# Changing a minibinder against pyridoxamine 5'-phosphate oxidase

The target is pyridoxamine 5'-phosphate oxidase from Actinomycetes, possibly a single domain of it.

Target sequence: MSEQHAPGASGPVARALDEEECLRLIAPGGIGRVAYSGRYDLTVLPVNFRLYEGDIVFRTEEGSTMDEDLRSGIPDAAYEVAFQVDDFDADTEQGWSVLVHGPAYHVVDEQEREALSGAGVRPWAPGERRLFFRIKPHRVSGRWVRGAEGEGGDE

Starting binder sequence: MTAKEIKEKYFLLFKEIILSFVDDGGLIAEFYETFKIDDVDEREEKLKELLSKIHKKYRGIPEAKGYLNALLRVYLLMKDDINAERRANQ

The predicted pose of the binder on its target:
């Protein structure tokens, strides 16, 4: 019931984003977070990602916990993961958040690995950079959050 | 944990997951045949073949997503237990 918003109950206003808006917002790439239920822990780790051919692509260090948790070695099998990116402006108290659900595939093809390296996919931290993962965005959702009116842009 | 205990533990864990969503009698039979294999390496190779078939058949079914992830997690936990058992016997 939208009639529940009294003047004294001010707060952030959120609007759902459709898939096209979400993908456009994350298209520049940057830092996101991959969340997955690993062998022992529910884990959230930052990754430097790019959109490549509609997929979310990032590198991880060979032998890392993420590598071992997501790389099963089983053909046609992929872990379903969550991936999140946001961008909030603290001054205006507004921004957006995008959440993606989909399978994470280990990239094994050498030509594909070379193409991804040429596309500028970089690890978040220094280390071995031979492993790429692709997340196919099977489900994409997002929210736009706006702060209270009249507070933005003041000097 | 012994090799026998690992086999028994993971037979039960895989069985619970597989019987929850797999409706293909051939795949279920293959699961039982796989766990009759005593050799750890031979069983692992057959299990990977089985899990590949299950994933291929069910990956388009939304209700199966959680079960498919559970199968992968249990497989990786089993590999950890097998590796730990091997280190303890060196």

All structures and outcomes here are computed predictions that no measurement has verified.

## Candidate 1

Q: The starting binder is the first template, the design to beat. Its K65, on helix 4, rests against target E80. Is K65->R likely to strengthen binding?

A: No, it is probably neutral, and the template stays. Arginine keeps the E80 contact but lies near target R139, whose like charge may offset any gain.

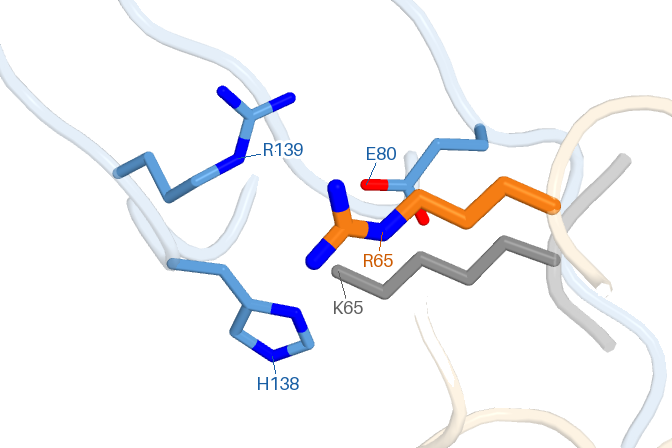
K65->R, with the old side chain gray, the new one orange, and target E80, H138 and R139 blue. Dashes in these pictures mark polar contacts in a single prediction; the text counts only contacts that most of the models share.

## Candidate 2

Q: Binder K48, on helix 3, lies against target I74. Is binding diminished in the K48->V variant?

A: Yes, predicted binding is greatly diminished, so K48 stays. The variant cannot be placed reliably on the target. Valine's shorter reach or poorer fit to a helix may be responsible.

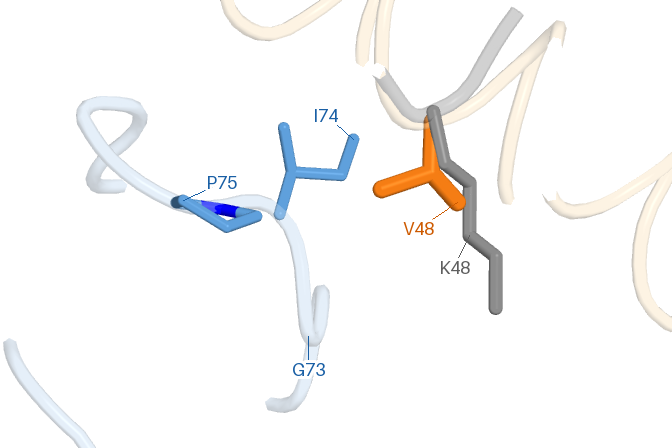
K48->V beside target G73, I74 and P75.

## Candidate 3

Q: On binder helix 4, N69 touches target Y79 and E80 and hydrogen-bonds to the E80 backbone. Binder R73 touches target R39 and bonds to the G38 and R39 backbone. Will N69->V/R73->L bind worse?

A: Yes, it is expected to bind worse, and both changes are dropped. No dependable bound arrangement emerges. Neither new side chain can hydrogen-bond, which may matter, but their effects cannot be separated.

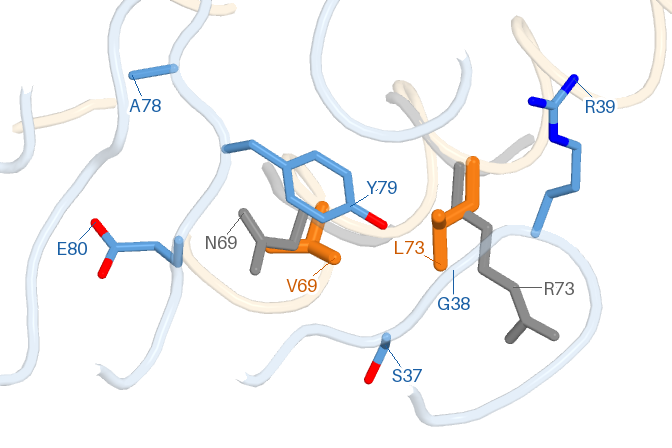
N69->V/R73->L with target G38, R39, Y79 and E80.

## Candidate 4

Q: Binder K65 contacts target E80. What is the expected outcome of K65->Q relative to the template?

A: Binding is likely comparable, and lysine stays. Glutamine still meets E80, while binder L72 gains contact with target S72 and a backbone hydrogen bond to target Y79. A positive charge at position 65 seems dispensable in this template.

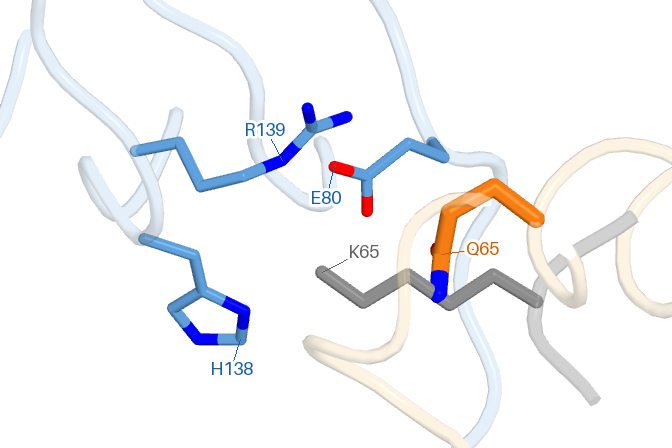
K65->Q near target E80, H138 and R139.

## Candidate 5

Q: Binder K48 touches target I74, and binder L72, on helix 4, sits against target A77, A78 and Y79. How does K48->V/L72->Y compare with the template?

A: It probably underperforms by a wide margin and is discarded. Its position on the target is uncertain. K48->V alone already brings a large predicted loss, so this says little about the tyrosine.

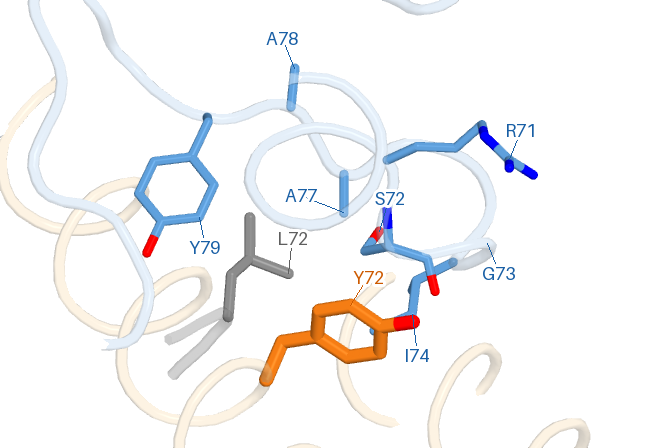
L72->Y, overlaid on the template's pose, with target S72, I74, A77, A78 and Y79.

## Candidate 6

Q: Binder L77, on helix 4, leans on target R39 and Y40. True or false: L77->Y strengthens binding.

A: False; predicted binding is essentially unchanged, and leucine stays. Tyrosine leaves Y40 but touches R39 and hydrogen-bonds to its backbone. Binder R73 shifts its bonding from the target G38 and R39 backbone to that of S37, binder L72 gains contacts, and binder K48 leaves target I74. Gains and losses may cancel.

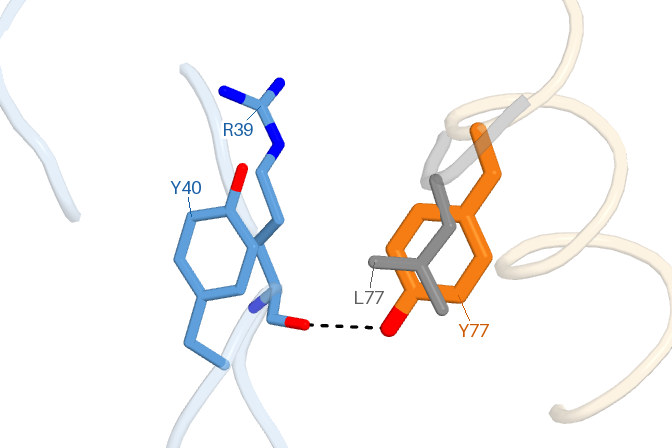
L77->Y beside target R39 and Y40.

## Candidate 7

Q: Binder H55, on helix 3, covers target A77. Is H55->F likely to strengthen binding?

A: Yes, likely, and this candidate becomes the template. Phenylalanine also covers A77, and binder S52 gains a hydrogen bond to target D76. A nonpolar ring plausibly suits alanine's methyl group better than polar histidine does.

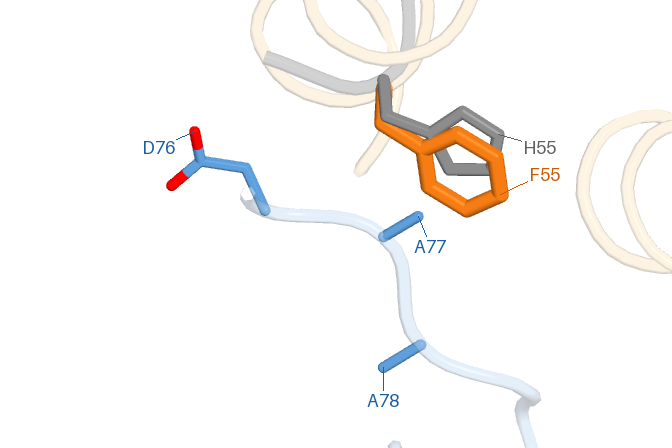
H55->F with target D76, A77 and A78.

## Candidate 8

Q: Binder K65 touches target E80, close to the positive R139, while binder L72 meets target A77, A78 and Y79. Is binding diminished in the K65->R/L72->I variant?

A: No, predicted binding is enhanced, and both changes enter the template. R65 now lies against target H138, and I72 keeps leucine's partners, although binder R59 loses a salt bridge to target D76. K65->R alone looks neutral in candidate 1, but its contacts differ there, so neither change can take sole credit.

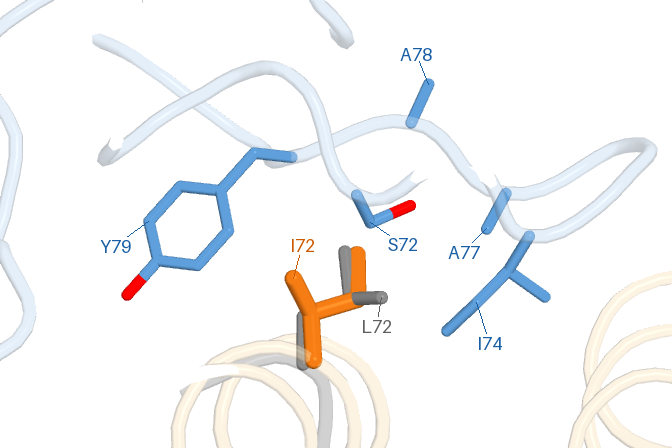
L72->I among target S72, I74, A77, A78 and Y79.

## Candidate 9

Q: Binder R65 rests on target H138. Is the R65->H variant going to bind worse?

A: Yes, it is predicted to bind worse, so arginine stays. Histidine contacts target E80 instead, and binder R73 loses its bond to the target R39 backbone. Histidine may be too short to reach H138.

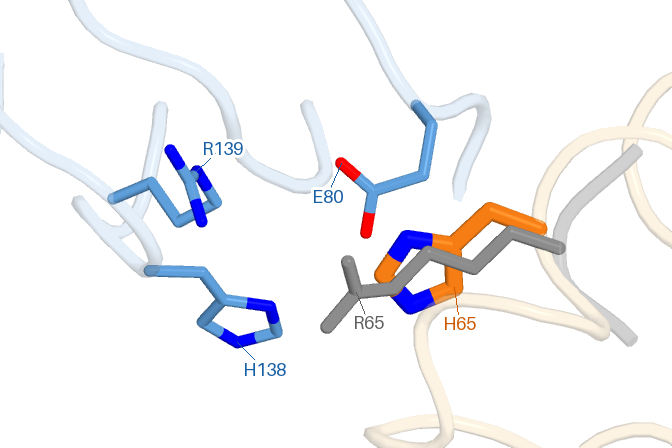
R65->H near target E80, H138 and R139.

## Candidate 10

Q: Binder R73 touches target R39 and hydrogen-bonds to the G38 and R39 backbone. What outcome is expected for R73->P?

A: Binding is likely impaired, and the template stands. Proline touches target R39 and Y79, but binder R65, I72 and L76 lose contact with target H138, A77 and S72, respectively. Proline may distort helix 4, which carries all these binder residues.

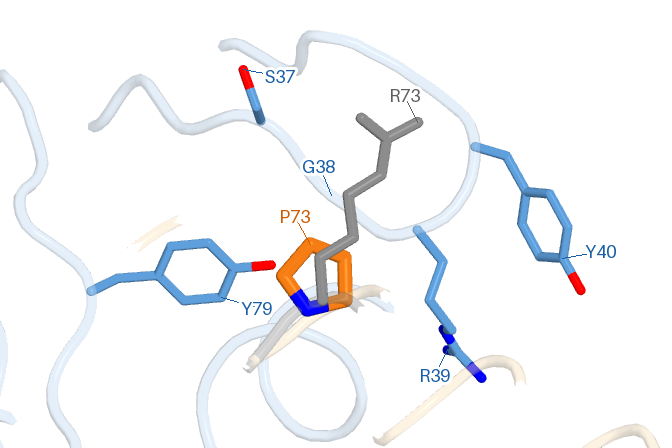
R73->P with target S37, G38, R39 and Y79.

## Candidate 11

Q: Binder R73 still lies along target R39, bonded to the backbone there and at G38. How does R73->M compare with the template?

A: It probably outperforms the template and so replaces it. Methionine gives up the hydrogen bonds and settles against target S37, R39 and Y79, while binder L76 leaves target D69. A flexible, helix-friendly chain may fill this space well without putting a positive charge beside R39.

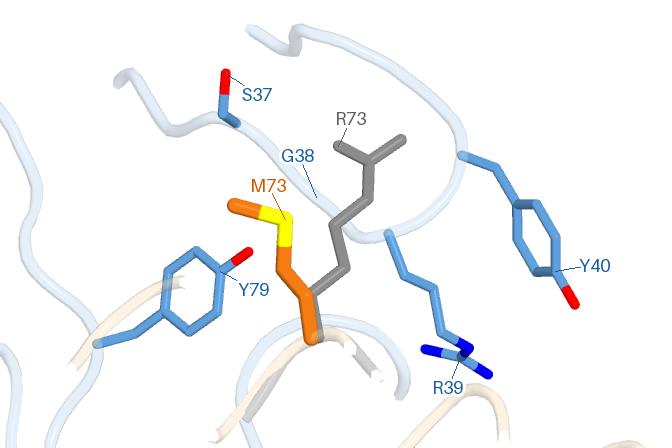
R73->M with target S37, G38, R39 and Y79.

## Candidate 12

Q: Binder L77 contacts target R39 and Y40. True or false: L77->I strengthens binding.

A: False; modelled binding gets weaker, and leucine stays. Isoleucine retains only R39. Tyrosine also loses Y40 without a predicted penalty, so isoleucine may suffer from having no compensating hydrogen bond, or from branching close to the helix backbone.

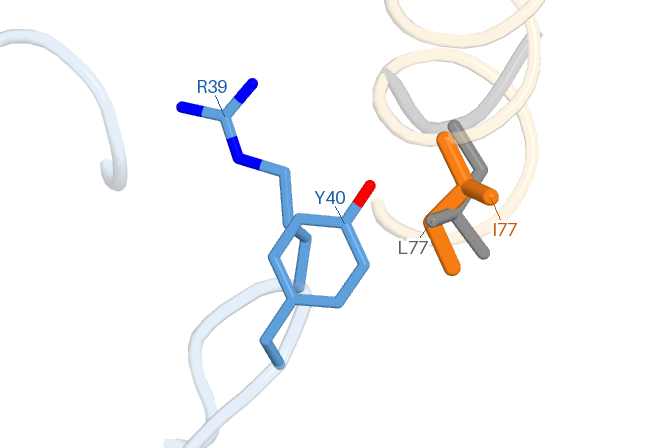
L77->I beside target R39 and Y40.

## Candidate 13

Q: Binder L12, on helix 1, has no lasting target contact, whereas binder L77 meets target R39 and Y40. Is L12->E/L77->I likely to strengthen binding?

A: No, it probably weakens it, and neither change is kept. E12 does not engage the target, I77 touches only R39, and binder M73 loses target Y79. L77->I alone could account for the decline.

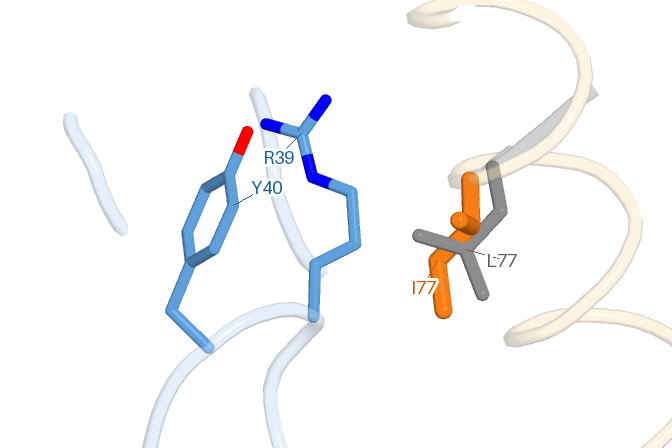
The L77->I change with target R39 and Y40.

## Candidate 14

Q: Binder N69 touches target E80 and hydrogen-bonds to its backbone. Is binding diminished in the N69->W variant?

A: Yes, predicted binding falls sharply, so asparagine stays. Tryptophan instead meets target Y79 and bonds to the target S37 backbone. Despite added contacts at target G38 and R39, binder R65 loses target H138 and binder S52 loses its bond to target D76. The bulky ring may push the interface out of register.

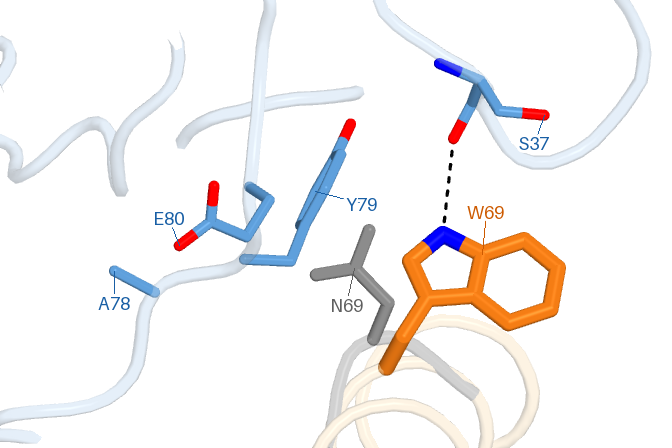
N69->W among target S37, A78, Y79 and E80.

## Candidate 15

Q: Binder T2, in a loop, makes no persistent target contact, and binder L77 rests on target R39 and Y40. Will T2->S/L77->I bind worse?

A: Yes, worse binding is predicted, and the template holds. S2 likewise finds no steady partner, and I77 again misses Y40. The result resembles that of L77->I alone.

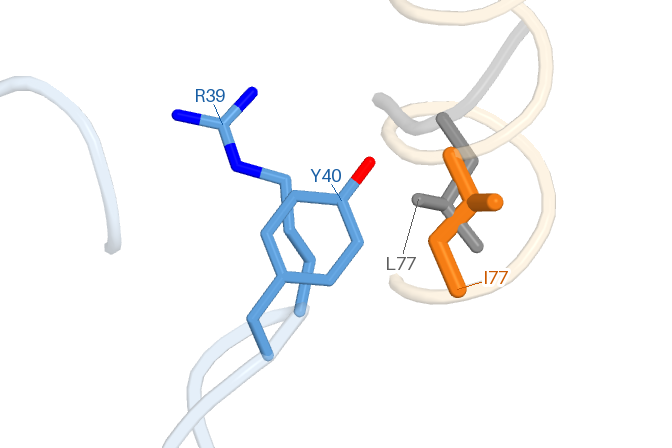
The L77->I change next to target R39 and Y40.

## Candidate 16

Q: Binder Y75, on helix 4, presses against target I74. What is the expected outcome of Y75->F?

A: Binding is likely comparable, and the template keeps tyrosine. Phenylalanine preserves the I74 contact, suggesting that the hydroxyl adds little.

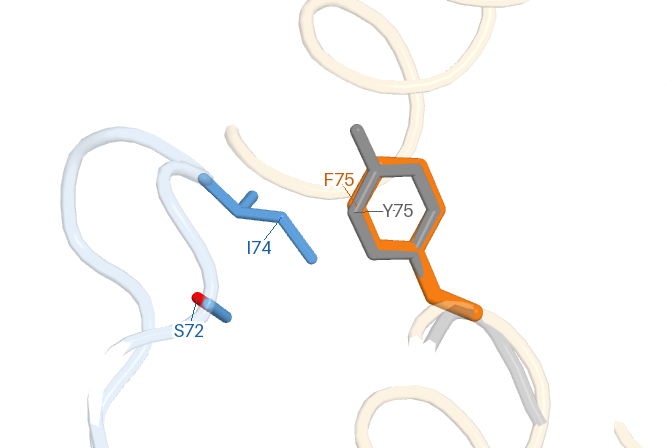
Y75->F near target S72 and I74.

## Candidate 17

Q: Binder L77 touches target R39 and Y40. Binder D80, also on helix 4, forms a salt bridge with R39 and a hydrogen bond to Y40. How does L77->M/D80->Y compare with the template?

A: It probably underperforms severely and is discarded. M77 holds no stable target contact, Y80 only grazes R39, and binder R65 ends up near the like-charged target R139. Losing the grip on R39 and Y40 is the likely cause, though neither change is tested alone.

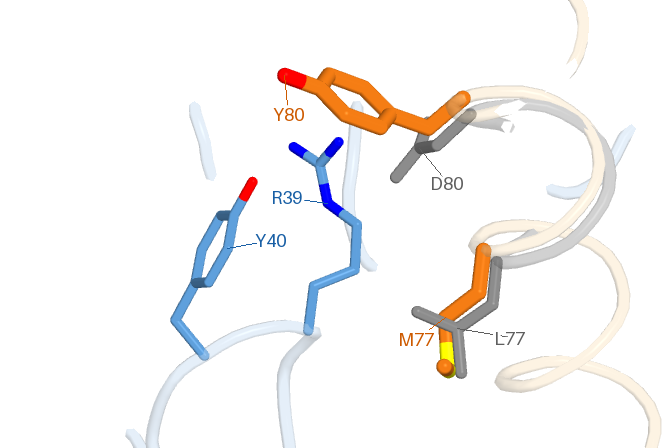
L77->M/D80->Y with target R39 and Y40.

## Candidate 18

Q: Binder S52, on helix 3, nestles against target P75 and hydrogen-bonds to its backbone and to target D76. True or false: S52->Y strengthens binding.

A: False; computed binding gets much weaker, and serine stays. Tyrosine touches P75 and D76 without those bonds. Binder K56 loses its contact and salt bridge with D76, and binder M73 leaves target Y79. The ring probably crowds this target loop.

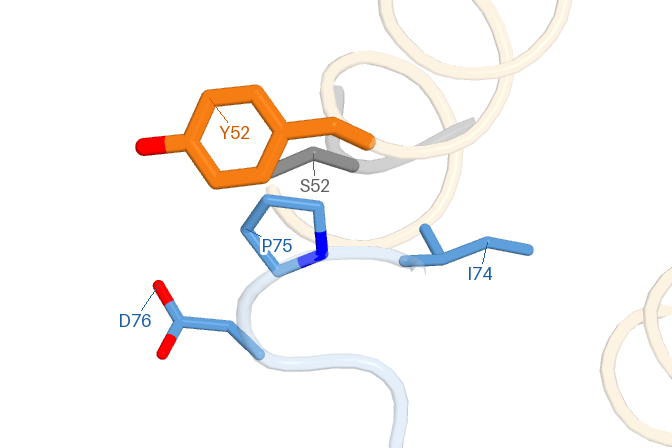
S52->Y beside target I74, P75 and D76.

## What this target wants from a binder

The best design is candidate 11, which carries H55->F/K65->R/L72->I/R73->M and is predicted to bind far better than the starting binder.

Final sequence: MTAKEIKEKYFLLFKEIILSFVDDGGLIAEFYETFKIDDVDEREEKLKELLSKIFKKYRGIPEARGYLNALIMVYLLMKDDINAERRANQ

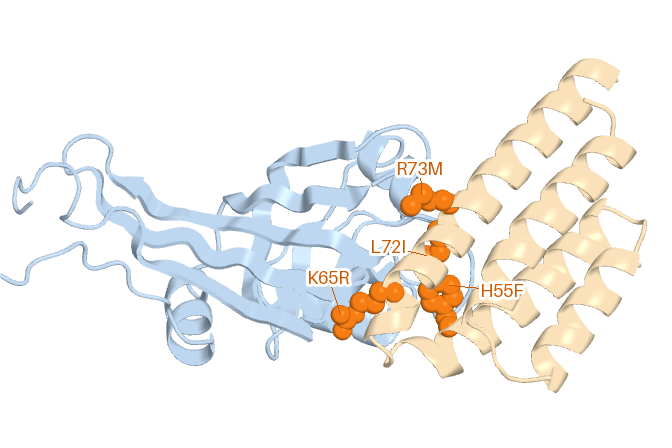
The final complex, with the target pale blue, the binder pale orange, and side chains that differ from the start as orange spheres.

Binder helices 3 and 4 carry the modelled interface. On helix 3, the predictions favor a small hydrogen-bonding serine at 52 for target P75 and D76, and a nonpolar ring at 55 over target A77. Binder K56 pairs with D76, while binder L51 and L76 touch target I74 and R39, respectively, though these binder positions are never varied.

On helix 4, they favor R65 together with I72, a compact asparagine at 69 for the target E80 backbone, and flexible, uncharged methionine at 73. Either tyrosine or phenylalanine serves at 75. Target R39 and Y40 appear well matched by binder L77 and the acidic D80.

The predictions argue against bulky rings at binder positions 52 and 69, valine at 48, histidine at 65, proline at 73 and isoleucine at 77, and against the pairs N69->V/R73->L and L77->M/D80->Y.